A lone histidine lies in a loop of the binding site, amid a mixture of hydrophobic and charged side chains. The target it belongs to is a bacterial Nudix hydrolase domain-containing protein, and the binder is a helical minibinder of 63 residues.

Target sequence: MKDIFVDIVDDKDEVIYAIALPQVIENGLLKQIRMVKLFIKNYDKELLLCRNALAKKGDDLFDVPLTAIVHVGETYEEALHRTVLEVFGIDITELPYHALGKLSAEDGLDCFTEVFELTFNELPDFSQTKFNDFFWEKPLDIITQLAKTGEGEKALSVCLKHFYFDCVNSISC

Starting binder: MPRIEEALERLKRNPEAARIMEAARQAEERGDPRTAYILRVMIFDMVRQEAKDIFEELVESLK

A model of the two together, with the target as the first chain:
């Protein structure tokens, strides 16, 4: 296997240096890497939720369709493009997507994470993922359901509240 | 297509990847699911890289 390198960032999301991925763990640097997350929205403004319904308890939580690590020298957007192509076989640059925003540990995430939204009116090919259970749902209904059941990955709930709560409450969304 | 399963098996024999897999298991056992989640994202990233390496080796062998 070729080594994967990542940029290590300071508390202002500025790159300090790069290291190999296994050394992130050895040096206690998990909070200083960068990640991307992707929501997928259909034309009815429903979001796609995904889980591995056959996983053991604790691994069967609902999640966003894509979470990935930013590699050395990549922007957040470049990491998204690379990973969407690798995982879904989709050239996202030909599709309607945009950044929702960047979150940090202060927002309840583990590291700097840029969150994106892709409009895609069908189920992507999940054969390269662990996910096997999918549904489309309105953001407010997702937030309500996860608050009731606790069946969501923790960062999913943070992202939903940050990016979709106000949108659901606004007529202009 | 095939090759996520093959990549995972090759990765399990890599000492550094095995340590990350063990670290994820230990994080889950000690009640730190956030660390376990990030470590699993790292593992999947490595699986995808291994799958690319497998295809590149095949392509090179056909030249």
């Amino acid at each position: 296997m070729k080594d994967i390198f990542v940029d290590i960032v300071d508390d202002k999301d500025e790159v300090i240096y790069a290291i190999a991925l296994p050394q992130v763990i050895e040096n206690g640097l998990l909070k200083q890497i960068r990640m991307v997350k992707l929501f997928i929205k259909n034309y009815d403004k429903e979001l796609l939720l995904c889980r591995n319904a056959l996983a053991k308890k604790g691994d069967d939580l609902f999640d966003v369709p894509l979470t990935a690590i930013v590699h050395v020298g990549e922007t957040y957007e470049e990491a998204l493009h690379r990973t969407v192509l690798e995982v879904f076989g989709i050239d996202i640059t030909e599709l309607p997507y945009h950044a929702l925003g960047k979150l940090s540990a202060e927002d309840g995430l583990d590291c700097f994470t840029e969150v994106f939204e892709l409009t895609f009116n069908e189920l992507p090919d999940f054969s390269q993922t662990k996910f096997n259970d999918f549904f489309w749902e309105k953001p407010l209904d997702i937030i309500t359901q996860l608050a009731k059941t606790g069946e969501g990955e923790k960062a999913l709930s943070v992202c939903l509240k940050h990016f979709y709560f106000d949108c659901v409450n606004s007529i202009s969304c | 297509m095939p090759r996520i399963e093959e990549a995972l098996e090759r990765l399990k024999r890599n000492p550094e990847a095995a340590r990350i897999m063990e670290a994820a298991r230990q994080a889950e056992e000690r009640g730190d699911p956030r660390t376990a989640y990030i470590l699993r994202v790292m593992i999947f990233d490595m699986v995808r890289q291994e799958a690319k390496d497998i295809f590149e080796e095949l392509v090179e062998s056909l030249k």

All structures and changes in binding here come from computer prediction rather than laboratory measurement. Each candidate is made by editing the baseline, the best binder so far, and is compared with it. Edited residues always belong to the binder and lie in its third helix unless placed elsewhere.

What happens with glutamate in place of Arg34 and valine in place of Asp53? Predicted affinity stays about the same, so the baseline stands. Arg34 forms a salt bridge with target Asp110 and hydrogen bonds to the backbone of Gly108 and Leu109. Glutamate gives these up and sits near the like charge of Asp110, but pairs with target Lys154, which may compensate. Valine loses Asp53's contacts with target Met1 and Lys2.

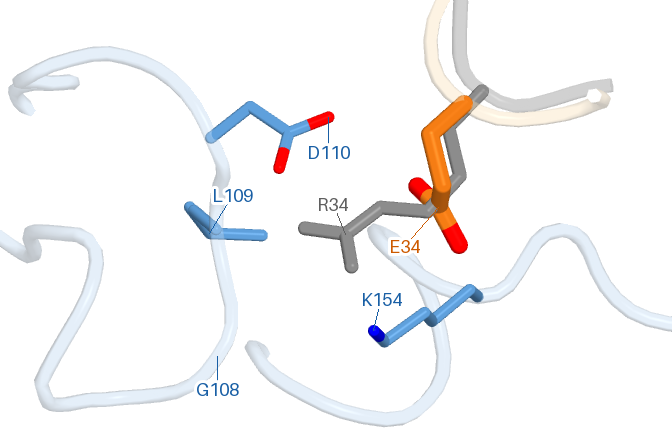
Glutamate in place of Arg34 near target Asp110 and Lys154, with the old side chain gray, the new one orange and target residues blue. Only one of the repeated predictions is pictured each time, with dashes for its possible hydrogen bonds; the text counts only contacts that most of the models share.

How does the binder fare with glycine in place of Arg19, in the second helix, and tyrosine in place of Val41? The pair is expected to reduce affinity. Val41 nestles against target Met35, Thr67, Ala68 and Ile69, whereas tyrosine reaches only Thr67 and Ile69, perhaps because its ring is too bulky. Arg19 only grazes the target, but glycine could weaken its helix, so either edit may contribute.

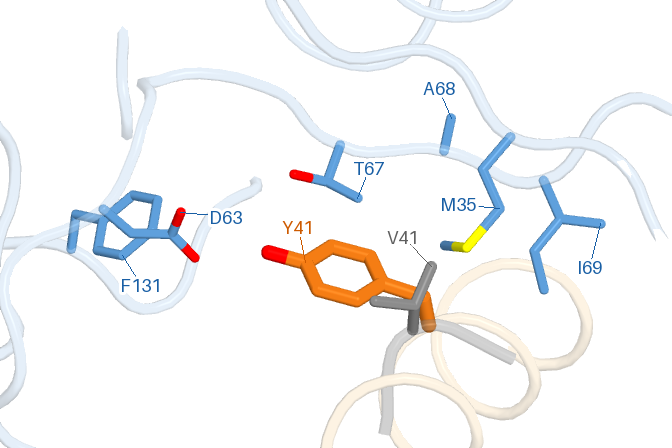
Tyrosine in place of Val41, with target Met35, Thr67, Ala68 and Ile69.

What about glutamine in place of Ala51? This edit is expected to enhance affinity, and the candidate becomes the baseline. Alanine makes no lasting contact with the target. The longer glutamine reaches target Gln128 and hydrogen bonds to it, apparently adding an interaction without sacrificing any.

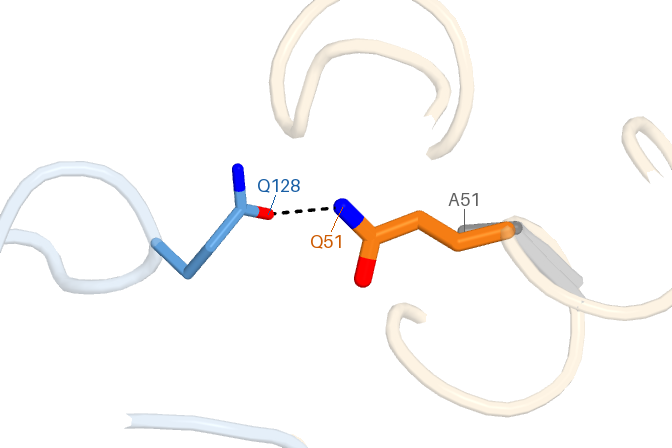
Glutamine in place of Ala51, with target Gln128.

What follows from methionine in place of Tyr37 together with lysine in place of Val41? A large reduction in affinity is expected. Tyr37 hydrogen bonds to target Lys37, Asp63 and Thr67, which methionine cannot do in the same way, and lysine brings a charge to Val41's largely hydrophobic surroundings. The complex cannot be modelled reliably, so the new contacts are unknown and these explanations are tentative.

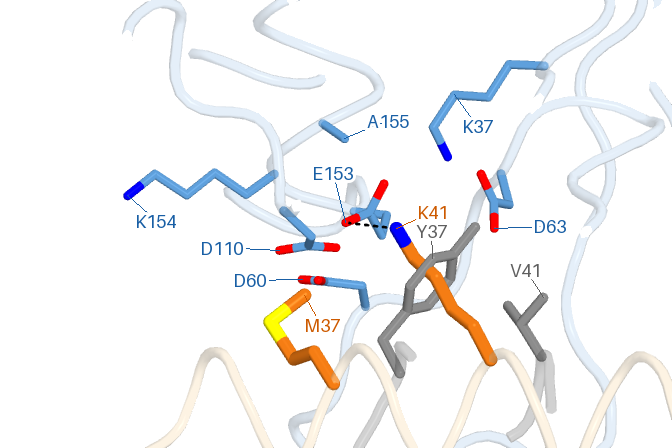
Methionine in place of Tyr37 and lysine in place of Val41, with target Lys37, Asp63 and Glu153.

And if the edits are arginine in place of Tyr37 and serine in place of Glu56? These are expected to reduce affinity sharply. Arginine forms salt bridges with target Asp63 and Glu153, but loses the tyrosine's hydrogen bonds and sits near the positive charge of target Lys37. Serine gives up Glu56's salt bridge with target Lys2. The new charge pairs seem unable to offset these losses.

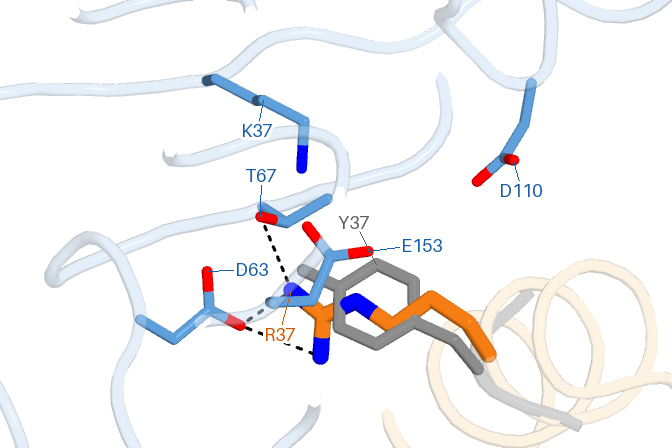
Arginine in place of Tyr37, with target Lys37, Asp63, Thr67 and Glu153.

What comes of proline in place of Leu8, in the first helix, and histidine in place of Lys52? Affinity is expected to fall steeply. Lys52 forms a salt bridge with target Glu86, while the shorter, mostly neutral histidine makes no stable contact. Leu8 only brushes target Lys130, but proline tends to break helices and may disturb the fold. Their separate effects are unknown.

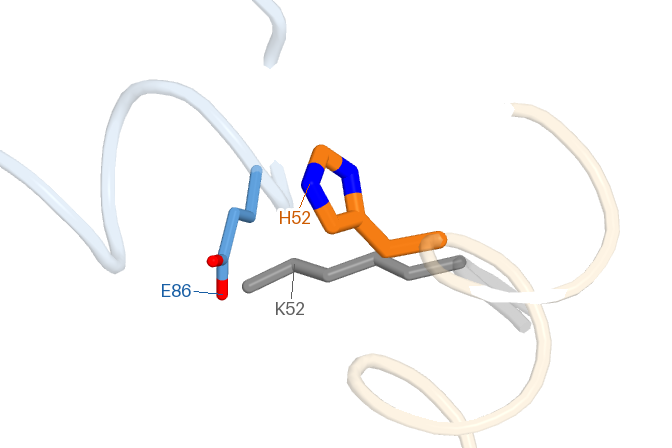
Histidine in place of Lys52, with target Glu86.

How do serine in place of Ile4, in the first helix, and glutamate in place of Arg48 affect binding? Together they are expected to reduce affinity. Arg48 lies against target Val87 and pairs with Glu86. Glutamate loses both contacts and sets one negative charge beside another, a plausible penalty. Serine also loses the isoleucine's light touch on target Gln128 and Lys130.

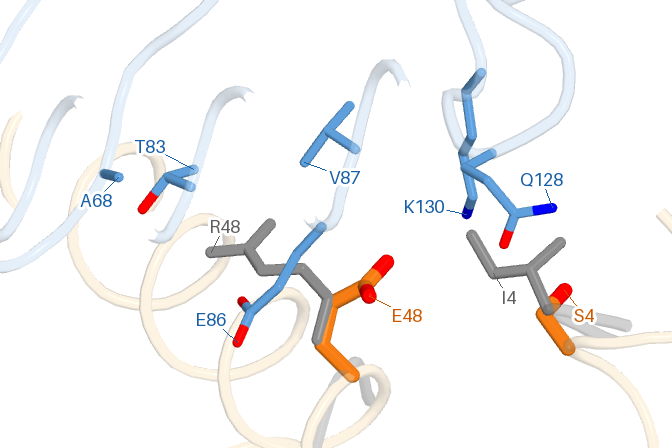
Glutamate in place of Arg48 and serine in place of Ile4, with target Glu86, Val87, Gln128 and Lys130.

Does glutamate in place of Asp45 change anything? Little difference in affinity is expected, and aspartate stays. Both acids hydrogen bond to the site's histidine, target His71, and form a salt bridge with Arg82. The longer glutamate trades contact with target Ile4 for Ile69, including a backbone hydrogen bond. Either length seems to serve.

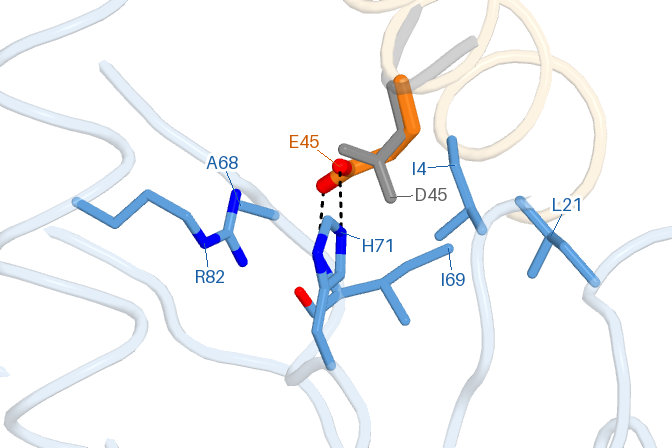
Glutamate in place of Asp45, with target Ile69, His71 and Arg82.

What is the effect of glycine in place of Arg34 with leucine in place of Glu50? Expected affinity hardly moves, and neither edit is kept. Glycine gives up the salt bridge with target Asp110, while leucine rests more fully against target Met1 than glutamate does. The effects may cancel, but the earlier glutamate at position 34 also suggests that this arginine is dispensable.

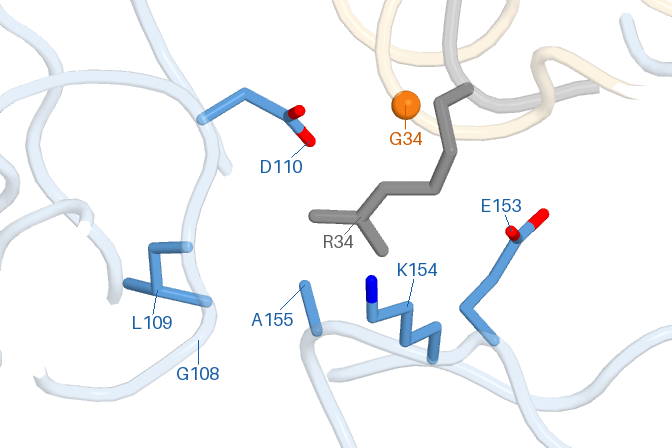
Glycine in place of Arg34, with target Asp110 and Lys154.

What would glycine in place of Met42 do? It is expected to reduce affinity. Methionine covers a hydrophobic patch formed by target Leu21, Val24, Ile25, Leu30 and Ile69. Glycine only skims Leu21 and Ile69, and binder Asp45 fits less closely against target His71. Lost packing, a more flexible helix, or both could be responsible.

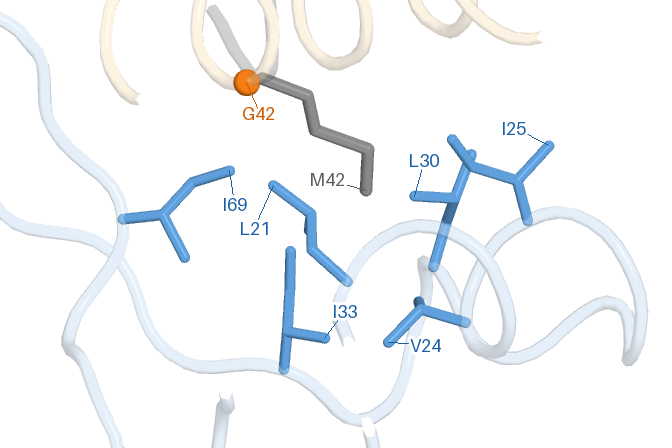
Glycine in place of Met42, with target Leu21, Val24, Ile25, Leu30 and Ile69.

How does asparagine in place of Tyr37 compare? Reduced affinity is expected. Asparagine hydrogen bonds to target Glu153 but misses Lys37, Asp63 and Thr67. Made alone, this edit shows that the tyrosine matters in the predictions, probably because its ring holds a hydroxyl far enough out to reach those partners.

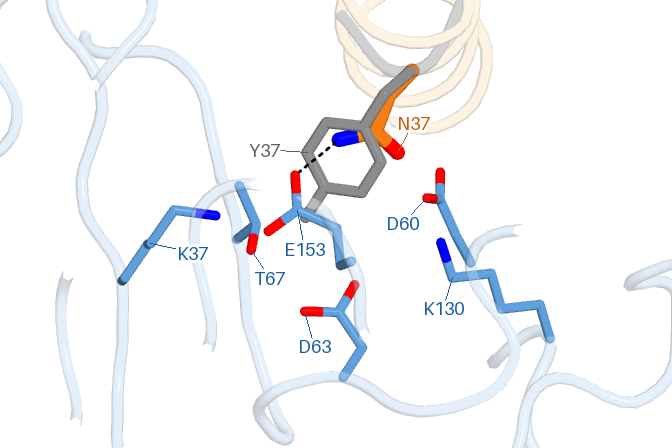
Asparagine in place of Tyr37, with target Lys37, Asp63, Thr67 and Glu153.

What happens with isoleucine in place of Leu11, in the first helix, and alanine in place of Ile38? The combination is expected to reduce affinity greatly. Position 11 loosens its contact with target Met1, and position 38 leaves target Asp110 for Leu30. Binder Ile20, Arg34 and Met46 also lose some packing against the target. These modest shifts do not readily explain so large an effect.

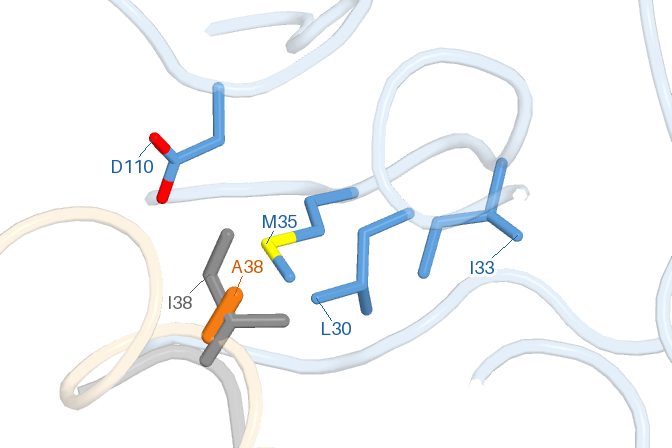
Alanine in place of Ile38, with target Leu30 and Asp110.

What about lysine in place of Glu16, in the second helix? Affinity is expected to be essentially unchanged, so the edit is dropped. Glutamate sits near the like charge of target Asp3, and lysine turns that into a salt bridge while still touching Pro22. Charge pairs exposed to water often contribute little, which may be the case here.

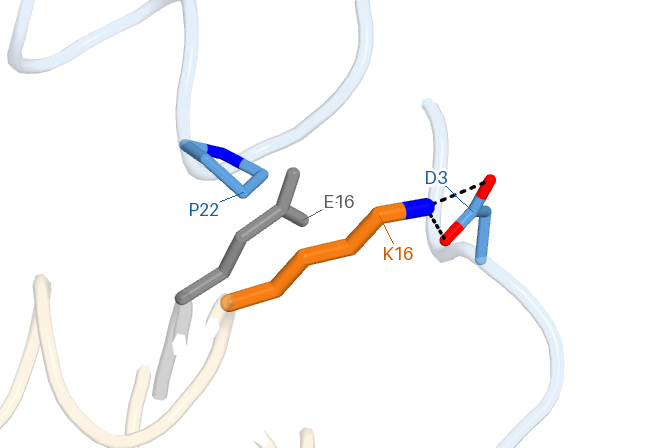
Lysine in place of Glu16, with target Asp3 and Pro22.

How does the binder respond to alanine in place of Met42? Predicted affinity holds roughly steady, and methionine stays. Of the target's hydrophobic patch, alanine keeps only Leu21, though binder Ile38 now touches target Leu30. Filling the patch therefore seems unnecessary, and glycine's penalty may come from helix flexibility or the lack of even a methyl group.

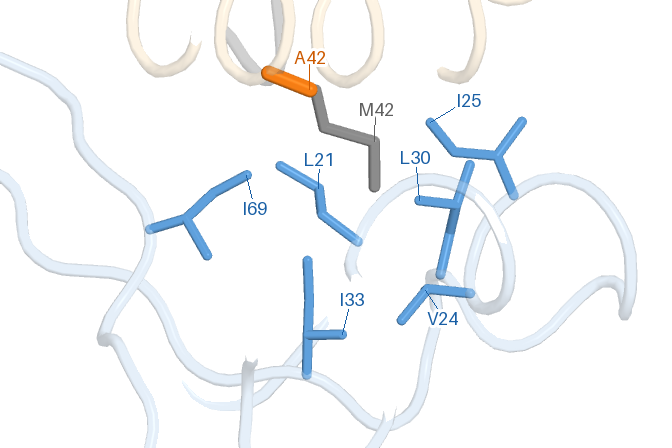
Alanine in place of Met42, with target Leu21, Ile25 and Leu30.

And glutamine in place of Met42? This is expected to reduce affinity severely. Glutamine also keeps only target Leu21, but the binder shifts, separating Val41 from target Ile69 and breaking Asp45's hydrogen bond to target His71. Since alanine is tolerated, the likely problem is a polar amide facing a hydrophobic surface.

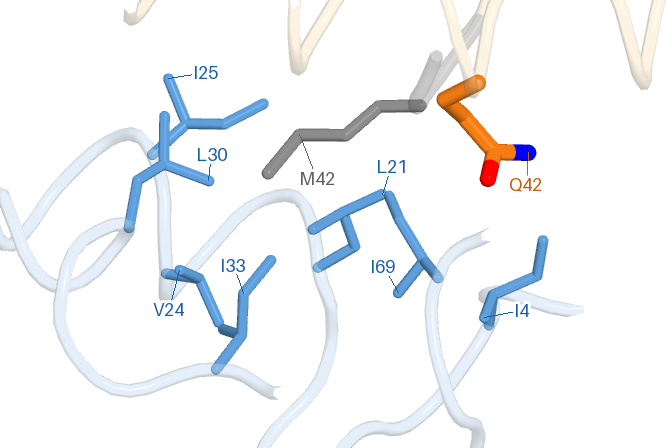
Glutamine in place of Met42, with target Leu21, Val24, Ile25 and Ile69.

What does tryptophan in place of Gln49 bring? A large drop in affinity is expected. Glutamine lies along target Met1, Lys2 and Ile4. Tryptophan exchanges Met1 for His71, and binder Asp53 loses its hold on target Met1 too. The bulky ring may crowd the start of the target chain.

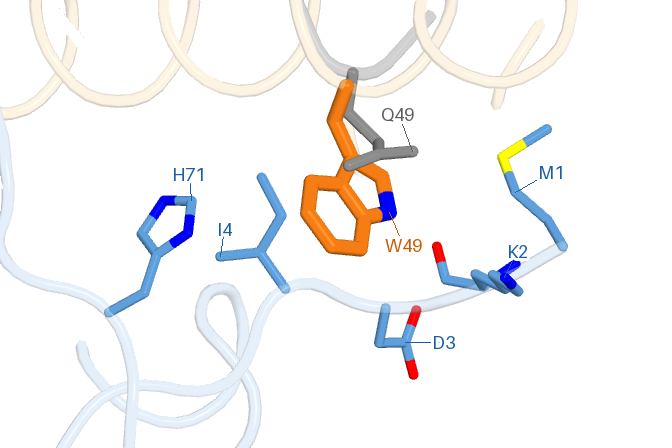
Tryptophan in place of Gln49, with target Met1, Lys2, Ile4 and His71.

Do valine in place of Ile38 and glutamate in place of Asp53 shift the balance? They are expected to leave affinity much as it is, and the baseline stands. Valine keeps the contact with target Asp110 and adds Met35. Glutamate preserves the hydrogen bonds to the backbone of target Met1 and Lys2. Both edits conserve the original chemistry.

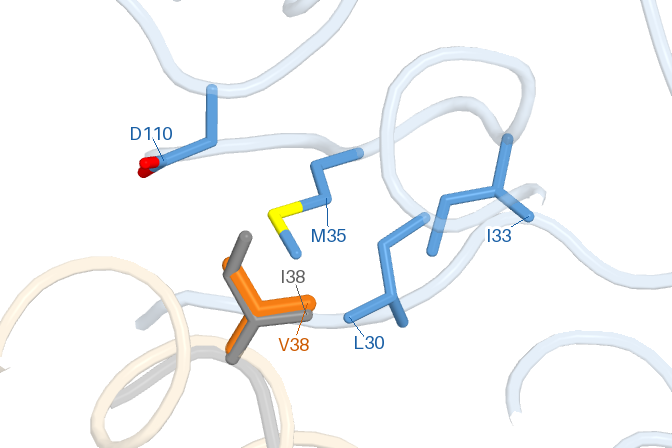
Valine in place of Ile38, with target Met35 and Asp110.

What results from tyrosine in place of Arg48 and leucine in place of Glu50? The pair is expected to enhance affinity, and both edits enter the baseline. Tyrosine forgoes the salt bridge with target Glu86, but still lies against Glu86 and Val87 and adds a hydrogen bond to the backbone of Gln128. Leucine, like the glutamate before it, only brushes target Met1. The contacts point toward tyrosine, though neither edit is tested alone.

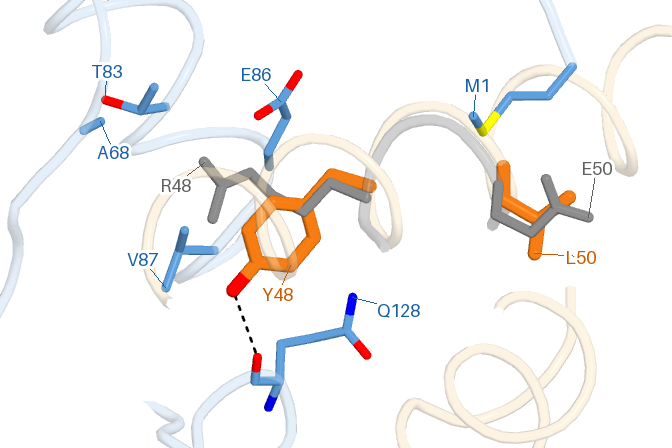
Tyrosine in place of Arg48 and leucine in place of Glu50, with target Met1, Glu86, Val87 and Gln128.

How does isoleucine in place of Val41 fare? No appreciable change in affinity is expected, so valine remains. Both touch target Met35, Thr67, Ala68 and Ile69, suggesting room for an extra carbon but little reward for it.

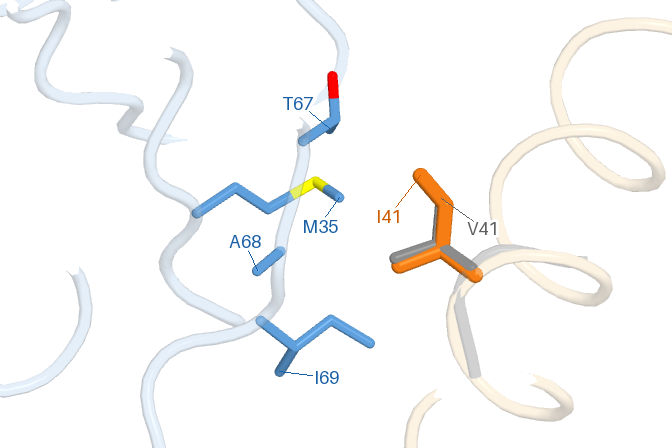
Isoleucine in place of Val41, with target Met35, Thr67, Ala68 and Ile69.

The best design overall carries glutamine in place of Ala51, tyrosine in place of Arg48 and leucine in place of Glu50. Its interface is modelled with confidence, and it is expected to bind more tightly than the starting binder.

Best binder: MPRIEEALERLKRNPEAARIMEAARQAEERGDPRTAYILRVMIFDMVYQLQKDIFEELVESLK

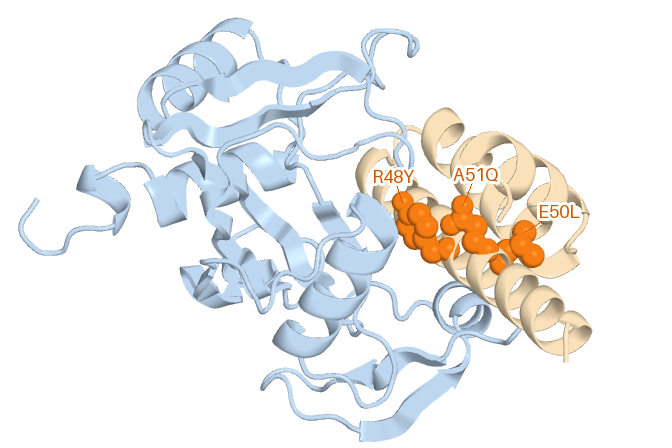
The whole final complex, with the target pale blue, the binder pale orange and the side chains that differ from the start as orange spheres.

The predictions favor an interface carried by the binder's third helix. Position 37 suits tyrosine, reaching target Lys37, Asp63 and Thr67. Position 41 takes a compact, branched hydrophobic side chain, and position 42 a nonpolar one, either methionine or alanine. An acid at 45 meets target His71 and Arg82. Glutamine at 51 and, probably, tyrosine at 48 help by hydrogen bonding to target Gln128, while Gln49 and Lys52 are best retained. Positions 16, 34 and 53 appear more forgiving.

The predictions disfavor asparagine at 37, glycine or glutamine at 42, and tryptophan at 49. Less certainly, since the evidence comes from paired edits, they also argue against methionine or arginine at 37, bulk or charge at 41, an acid at 48 beside target Glu86, proline in the first helix, and trimming Ile38 to alanine.